# Side-chain changes in a minibinder against Streptomyces DsbA

The target is the disulfide bond formation protein DsbA from Streptomyces.

Target sequence: MSDSTPAAPVVLDIWCDLECPDCHLALSDVHALRARYGDRVEVRLRHFPLDKHKHAYAAAQAAEEAAAQGKDWPYIEAVLARTDELARTGEPLLLDVARELDLDAEEFDTALIDGRHLLIVDADQAEGKAIGVTGTPTYVVGDERLDGGKSQDGLRERIEEIIDRLLAERG

Starting binder sequence: SSERIDEALEMMDELFEELVEGLPPSNEEGIEELRRLRDPYRRYVEKLEEISESQVEMIKSTFRRLFNRIKRKQ

A model of the two together, with the target as the first chain:
Amino acid sequence: MSDSTPAAPVVLDIWCDLECPDCHLALSDVHALRARYGDRVEVRLRHFPLDKHKHAYAAAQAAEEAAAQGKDWPYIEAVLARTDELARTGEPLLLDVARELDLDAEEFDTALIDGRHLLIVDADQAEGKAIGVTGTPTYVVGDERLDGGKSQDGLRERIEEIIDRLLAERG
Amino acid sequence: SSERIDEALEMMDELFEELVEGLPPSNEEGIEELRRLRDPYRRYVEKLEEISESQVEMIKSTFRRLFNRIKRKQ
Repeated sequence: MSDSTPAAPVVLDIWCDLECPDCHLALSDVHALRARYGDRVEVRLRHFPLDKHKHAYAAAQAAEEAAAQGKDWPYIEAVLARTDELARTGEPLLLDVARELDLDAEEFDTALIDGRHLLIVDADQAEGKAIGVTGTPTYVVGDERLDGGKSQDGLRERIEEIIDRLLAERG
Repeated sequence: SSERIDEALEMMDELFEELVEGLPPSNEEGIEELRRLRDPYRRYVEKLEEISESQVEMIKSTFRRLFNRIKRKQ
């Protein structure tokens, strides 16, 4: 293999609501895509709290605080595994997950009060609306927006086709 | 809409009054902490074009979380 200059990764944005069970189902695809492509693909979570999910906005801010403490994906995955509980209990679940991951609980509690992550969540949601996101999960890679959600045959295969094409074009 | 924004502002004022009534009047510092939270959040809401139920719930939870923290310290 030649030692050429590394190409930038293909970015896969996933617009998610952390109270959304369909976003939990998307995690298996995220894991598979990471295993297949490694560092050639960067999977990014973009916040899109839906109006109907009363705790989704707080959960998005909590995920940003977990990211600030170095545990973004472990936090995201733990919350998505418990969307029914988040819907029933709200912010107590968010703090329980932070404690389970050994995050700084005092700083976490303060971040949920002082609004330090409020604007990043707002910016993500505004960008999602501007590019036509209306539900979650929604995948964006290259110039394509792909509606996800409940089991859809062939969705991961289509994402892989787009990624493979983009990687070949950079090649 | 402006109607939902006005309703959210009224909700915030009512919640603030409820929480202040839940503290001893002698806890002047705790009451001031609640006021210092309310004012920036009111300004945030006033600038929104729309407000979602998720944002309203987040604001309610934030005020109640501060209230509980104040009670633990008194």

None of these binders has been made or assayed; all structures and binding effects are predictions.

## 1. Q55F

Q55, in the binder's third helix, rests against target Y57. The calculations indicate that Q55F strongly disfavors complex formation, so the starting design remains the incumbent, the best design so far.

The phenylalanine keeps the Y57 contact and reaches target L118, but its neighbors rearrange. Binder Y44 loses its hydrogen bond to Y57, and binder S54 trades its bonds to the backbone of target H53 and Y57 for a bond to D51. The added packing probably fails to repay this disturbance.

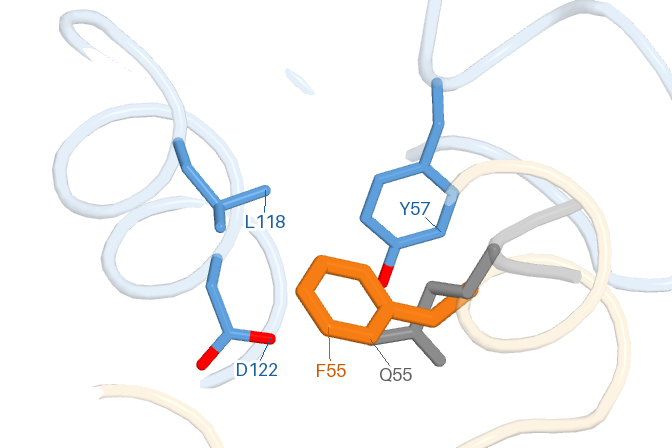
Q55F beside target Y57, L118 and D122, with the old side chain in gray, the new one in orange and target residues in blue. Here and below, any dashes link polar atoms that lie close in one sampled model; the text counts only contacts that most of the models share.

## 2. R69M+R72K

In helix 3, binder R69 forms a salt bridge with target D109 and a hydrogen bond with T110, while binder R72 only grazes D109. The predicted affinity of R69M+R72K is far lower than the incumbent's, and both changes are dropped.

M69 lies against target I113 but cannot replace the polar bonds, and K72 makes no lasting contact. Binder R65 and L66 also lose their packing on target E91 and I113, respectively. Losing the arginine at 69 is the likelier cause, although this mutant does not separate the changes.

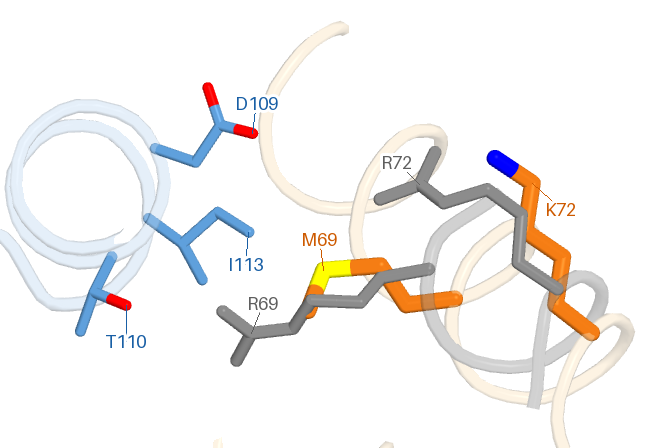
R69M+R72K with target D109, T110 and I113.

## 3. A8V+S61G

Binder A8 sits in helix 1, off the interface, and binder S61, in helix 3, leans on target E91. One would expect A8V+S61G to bind more tightly than the incumbent, and both changes are carried forward.

V8 still makes no steady contact with the target, and G61 only brushes E91. These contacts do not explain the gain, and neither change can be credited alone.

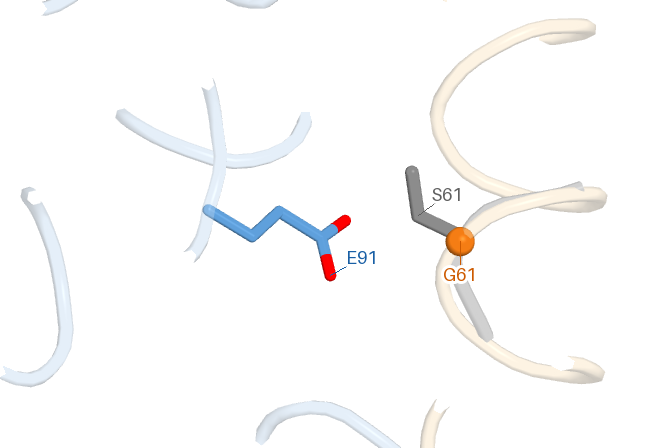
S61G with target E91.

## 4. T62H+L66W

Binder T62 and L66, a turn apart in helix 3, both press against target I113, and T62 also hydrogen-bonds to the backbone of target L112. In T62H+L66W, the modelled association is much weaker than in the incumbent, which is retained.

The mutant cannot be placed reliably on the target, so its contacts are unknown. Two larger rings may well overcrowd the space around I113, though either could be responsible.

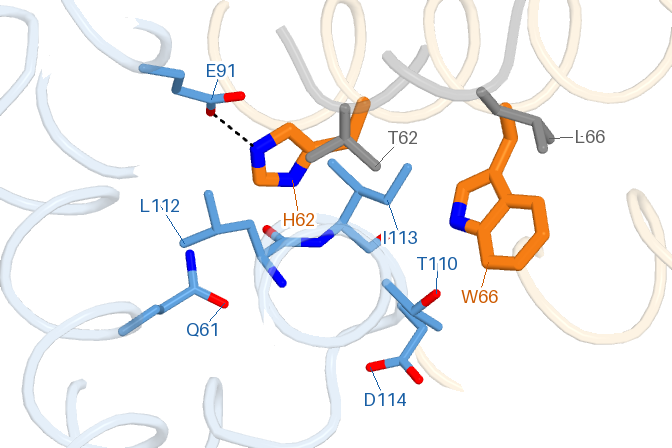
T62H+L66W with target residues including Q61, E91, L112 and I113.

## 5. Y41K+M58R

In the incumbent, Y41 of helix 2 hydrogen-bonds to the backbone of target I113 and G115 and lies against L118. Binder M58, in helix 3, touches target Y57 and L118. The complex bearing Y41K+M58R is predicted to be far looser than the incumbent's, and the pair is discarded.

No dependable binding geometry emerges. Both changes bring positive charge to a largely nonpolar patch, where shedding water without a compensating partner would presumably be costly.

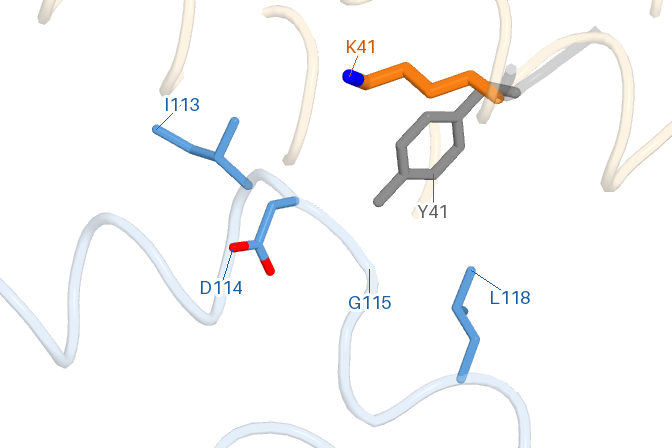
Y41K, overlaid on the earlier design's pose, with target I113, D114, G115 and L118.

## 6. M58V+R69W

Binder M58 covers target Y57 and L118, while binder R69, three turns along the helix, bonds to target D109 and T110. Compared with the incumbent, M58V+R69W produces much looser computed binding, and neither change is kept.

The binder's placement is again uncertain. Valine may be too short to fill the methionine's space, and tryptophan cannot form a salt bridge, but their shares of the loss are unresolved.

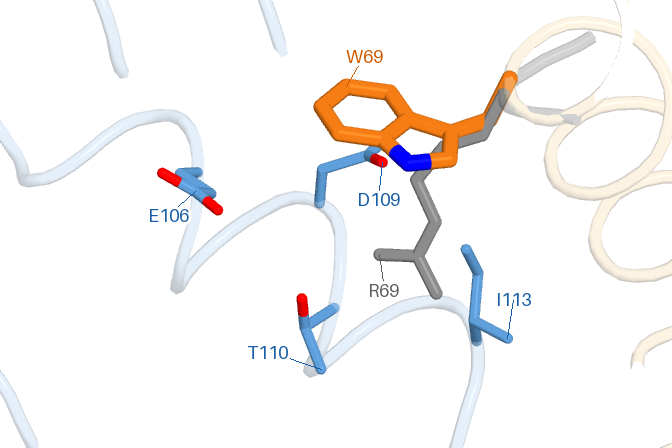
R69W, overlaid on the earlier design's pose, with target E106, D109, T110 and I113.

## 7. M58F

Here binder M58, the flexible side chain against target Y57 and L118, changes alone. The calculations indicate that M58F favors complex formation, and this mutant becomes the incumbent.

The ring keeps those partners and extends to target A58, Q61 and L112. Binder S54 gains a hydrogen bond to the backbone of target K54, while binder T62 loses its bond to the backbone of target L112. A broad, rigid, nonpolar side chain appears to fill this hollow more completely than methionine, enough to outweigh the lost bond.

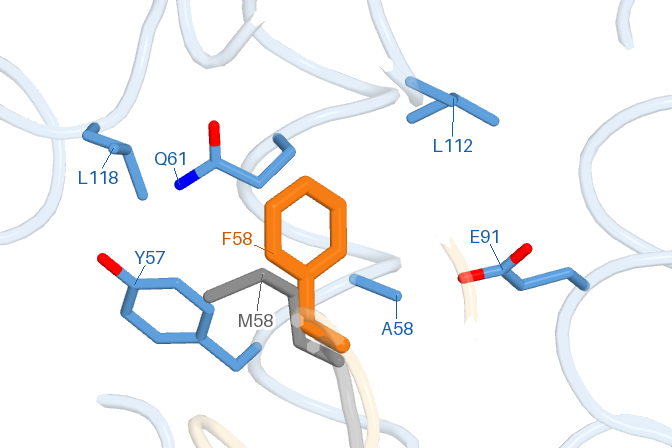
M58F with target Y57, A58, Q61, E91, L112 and L118.

## 8. E57M

Binder E57, in helix 3, lies alongside target K54. The predicted affinity of E57M is lower than the incumbent's, so the glutamate stays.

Methionine still touches K54, and binder Y44 gains contact with target L119, so lost packing is not an evident cause. A negative charge near the lysine may help even without a defined salt bridge.

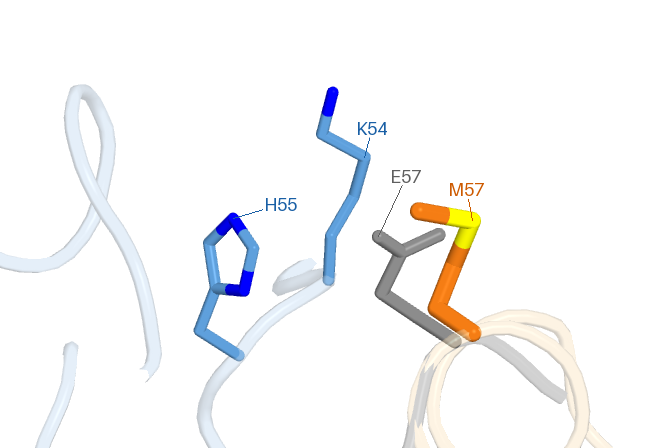
E57M with target K54 and H55.

## 9. E50W

E50, in the loop between the binder's second and third helices, forms a salt bridge with target K129 in the incumbent. One would expect E50W to bind more weakly, and it is set aside.

The tryptophan only skims K129, although binder Y44 again reaches target L119. The change plausibly gives up a charge attraction without finding a surface on which to bury the large ring.

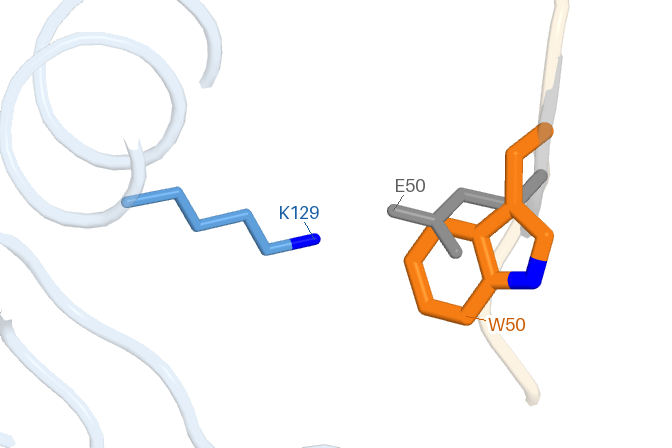
E50W with target K129.

## 10. E29K+F63L

Neither binder E29, in helix 2, nor binder F63, in helix 3, is in regular contact with the target. In E29K+F63L, the modelled association is weaker than in the incumbent, which stands.

The new residues also stay off the interface, and the contacts offer no explanation. An effect on the binder's own packing or overall charge is possible.

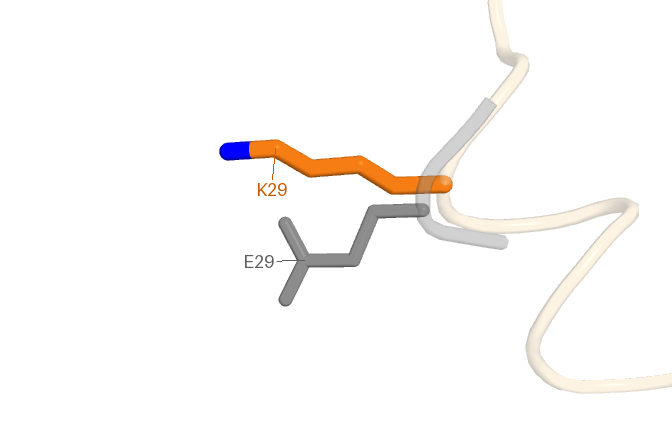
E29K, with no target residue near enough to be drawn.

## 11. L48V

Binder L48, in the loop after helix 2, has only a glancing contact with target D122. The complex bearing L48V is predicted to be far looser than the incumbent's, so the leucine remains.

Valine loses that contact, while binder Q55 gains a hydrogen bond to D122 and binder T62 regains its bond to the backbone of target L112. These shifts hardly account for so large a loss. Perhaps leucine supports the loop, and with it the alignment of the binding helices, in a way that the shorter, β-branched valine cannot.

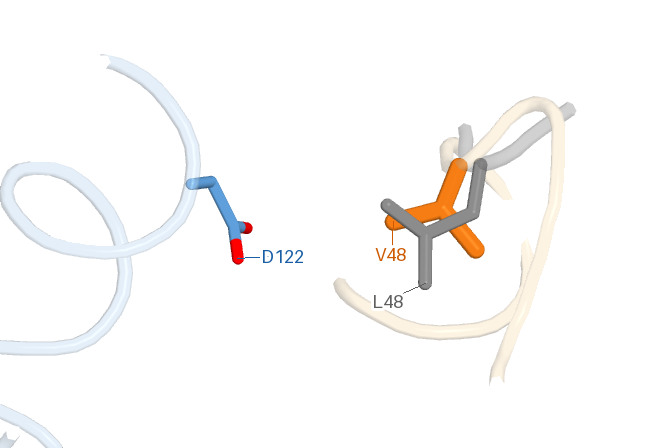
L48V with target D122.

## 12. Q55R

Binder Q55 still rests on the ring of target Y57. Compared with the incumbent, Q55R produces looser computed binding and is not adopted.

Arginine preserves the Y57 contact, but binder Y44 no longer packs against target D122. As with Q55F, a larger side chain at 55 seems to unsettle the interactions of Y44.

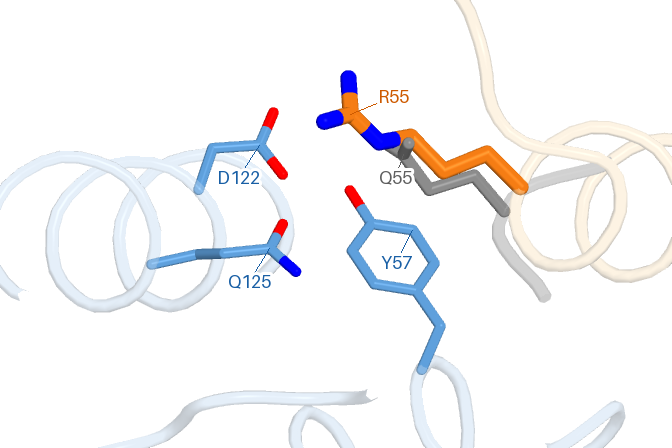
Q55R with target Y57, D122 and Q125.

## 13. Y41V+E57Q

Binder Y41 bonds to the backbone of target I113 and G115 and touches L118, while binder E57 flanks target K54. The calculations indicate that Y41V+E57Q strongly disfavors complex formation, and the incumbent is unchanged.

The modelled arrangement is too uncertain to assign contacts. Valine lacks both the reach and the hydroxyl of tyrosine, and glutamine removes the charge near K54. Both mutants lacking Y41 fare very poorly, which suggests an anchoring role, but each carries a second change.

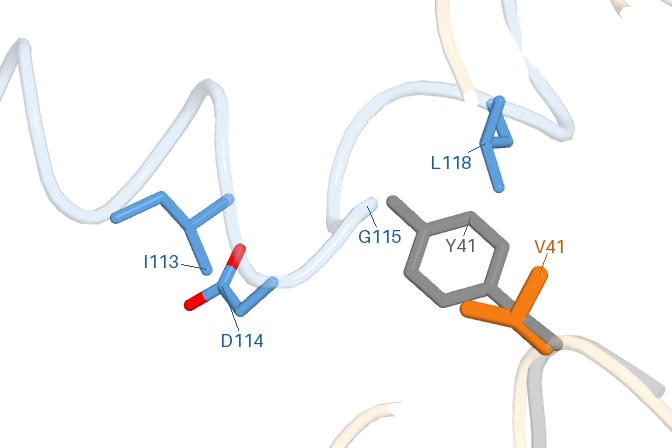
Y41V with target I113, D114, G115 and L118.

## 14. R69E

This change reverses the charge of binder R69, the partner of target D109 and T110. The predicted affinity of R69E is far lower than the incumbent's, and the arginine is kept.

The salt bridge and hydrogen bond disappear, and the new carboxylate sits close to that of D109. A contact gained between binder Y44 and target L119 does not compensate. Lost attraction and added repulsion probably act together, and the former would also fit the mutants containing R69M and R69W.

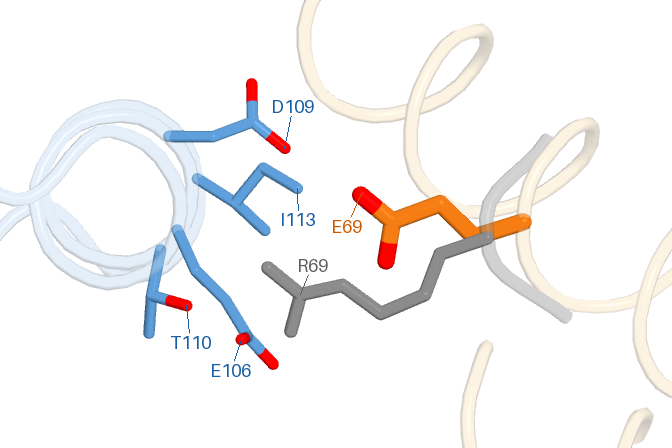
R69E with target E106, D109, T110 and I113.

## 15. E28K+P40F

Binder E28 and P40 both belong to helix 2, and neither steadily touches the target. One would expect E28K+P40F to bind more tightly than the incumbent, which it replaces.

K28 remains off the interface, whereas F40 settles onto target G115 and L118, next to binder Y41. Glycine has no side chain and so lets a ring approach closely. The enlarged nonpolar contact is a likely source of the gain, and removing proline may also steady the helix, but a contribution from E28K cannot be excluded.

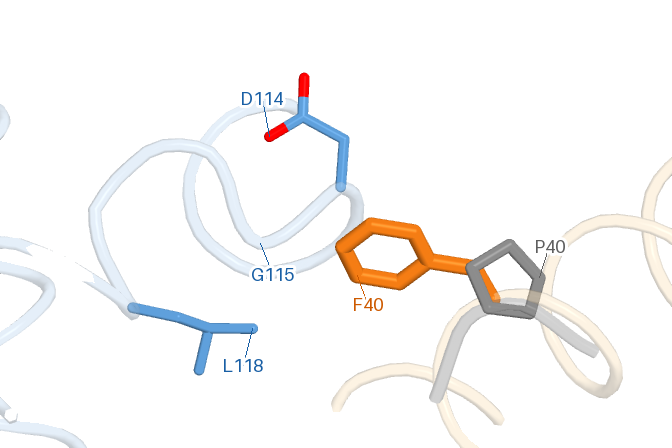
P40F with target D114, G115 and L118.

## 16. Q55I+R64H

In helix 3, binder Q55 contacts target Y57, while binder R64 has no settled partner on the target. In Q55I+R64H, the modelled association is about as strong as in the incumbent, which keeps its place.

I55 still meets Y57 and H64 stays unengaged, though binder F58 loses its packing against target L118. The compact isoleucine leaves the contacts of binder Y44 intact, which may be why it appears better tolerated than phenylalanine or arginine.

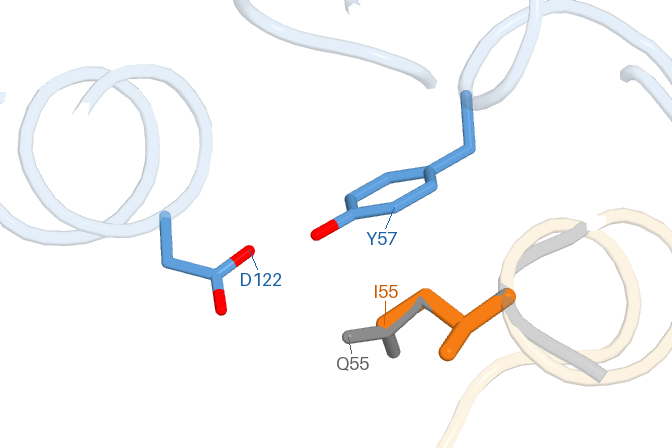
Q55I with target Y57 and D122.

## 17. E50D

In the present incumbent, the binder's loop residue E50 only grazes target K129. The complex bearing E50D is predicted to be little different, and the change is not carried forward.

The shorter aspartate makes no persistent contact but preserves the negative charge. With the K129 interaction already marginal, there is probably little to lose, whereas E50W removed a formed salt bridge and added bulk.

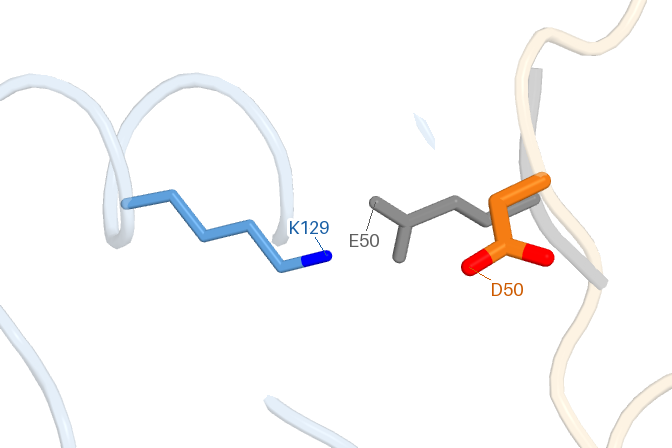
E50D with target K129.

## The final design and what the target favors

The best design is the mutant from section 15, which carries A8V+E28K+P40F+M58F+S61G. It is predicted to bind far better than the starting design, and its interface is modelled with confidence.

Final binder sequence: SSERIDEVLEMMDELFEELVEGLPPSNKEGIEELRRLRDFYRRYVEKLEEISESQVEFIKGTFRRLFNRIKRKQ

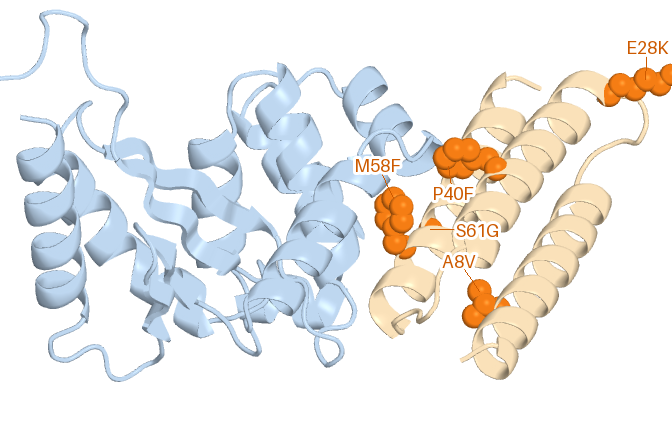
The final complex, with the target in pale blue, the binder in pale orange and side chains that differ from the start as orange spheres.

The predictions favor an aromatic center around target Y57 and L118. Phenylalanine at binder position 58 has the clearest support, while phenylalanine at 40 improves the design in company with E28K. Binder Y41 and Y44 combine packing with hydrogen bonds, the former to the target backbone at I113 and G115, the latter to target Y57 and D122. Binder L37, T62 and L66 surround target I113 with side chains of modest size.

Around this center, the models favor polar complementarity: binder S54 against the target backbone at H53, K54 and Y57, a glutamate at binder 57 beside target K54, and arginines facing the acidic patch. Binder R65 pairs with target E91 and D109. Binder R69 bonds to target T110 in the final model, and to D109 as well in earlier ones. The roles of binder L37, Y44, S54 and R65 rest on modelled contacts alone, since none is varied.

The predictions argue against a negative charge at binder position 69, large side chains at 55, tryptophan at 50 and valine at 48. Paired changes also caution against replacing Y41, placing a charged or short residue at 58, putting rings at both 62 and 66, or combining E29K with F63L.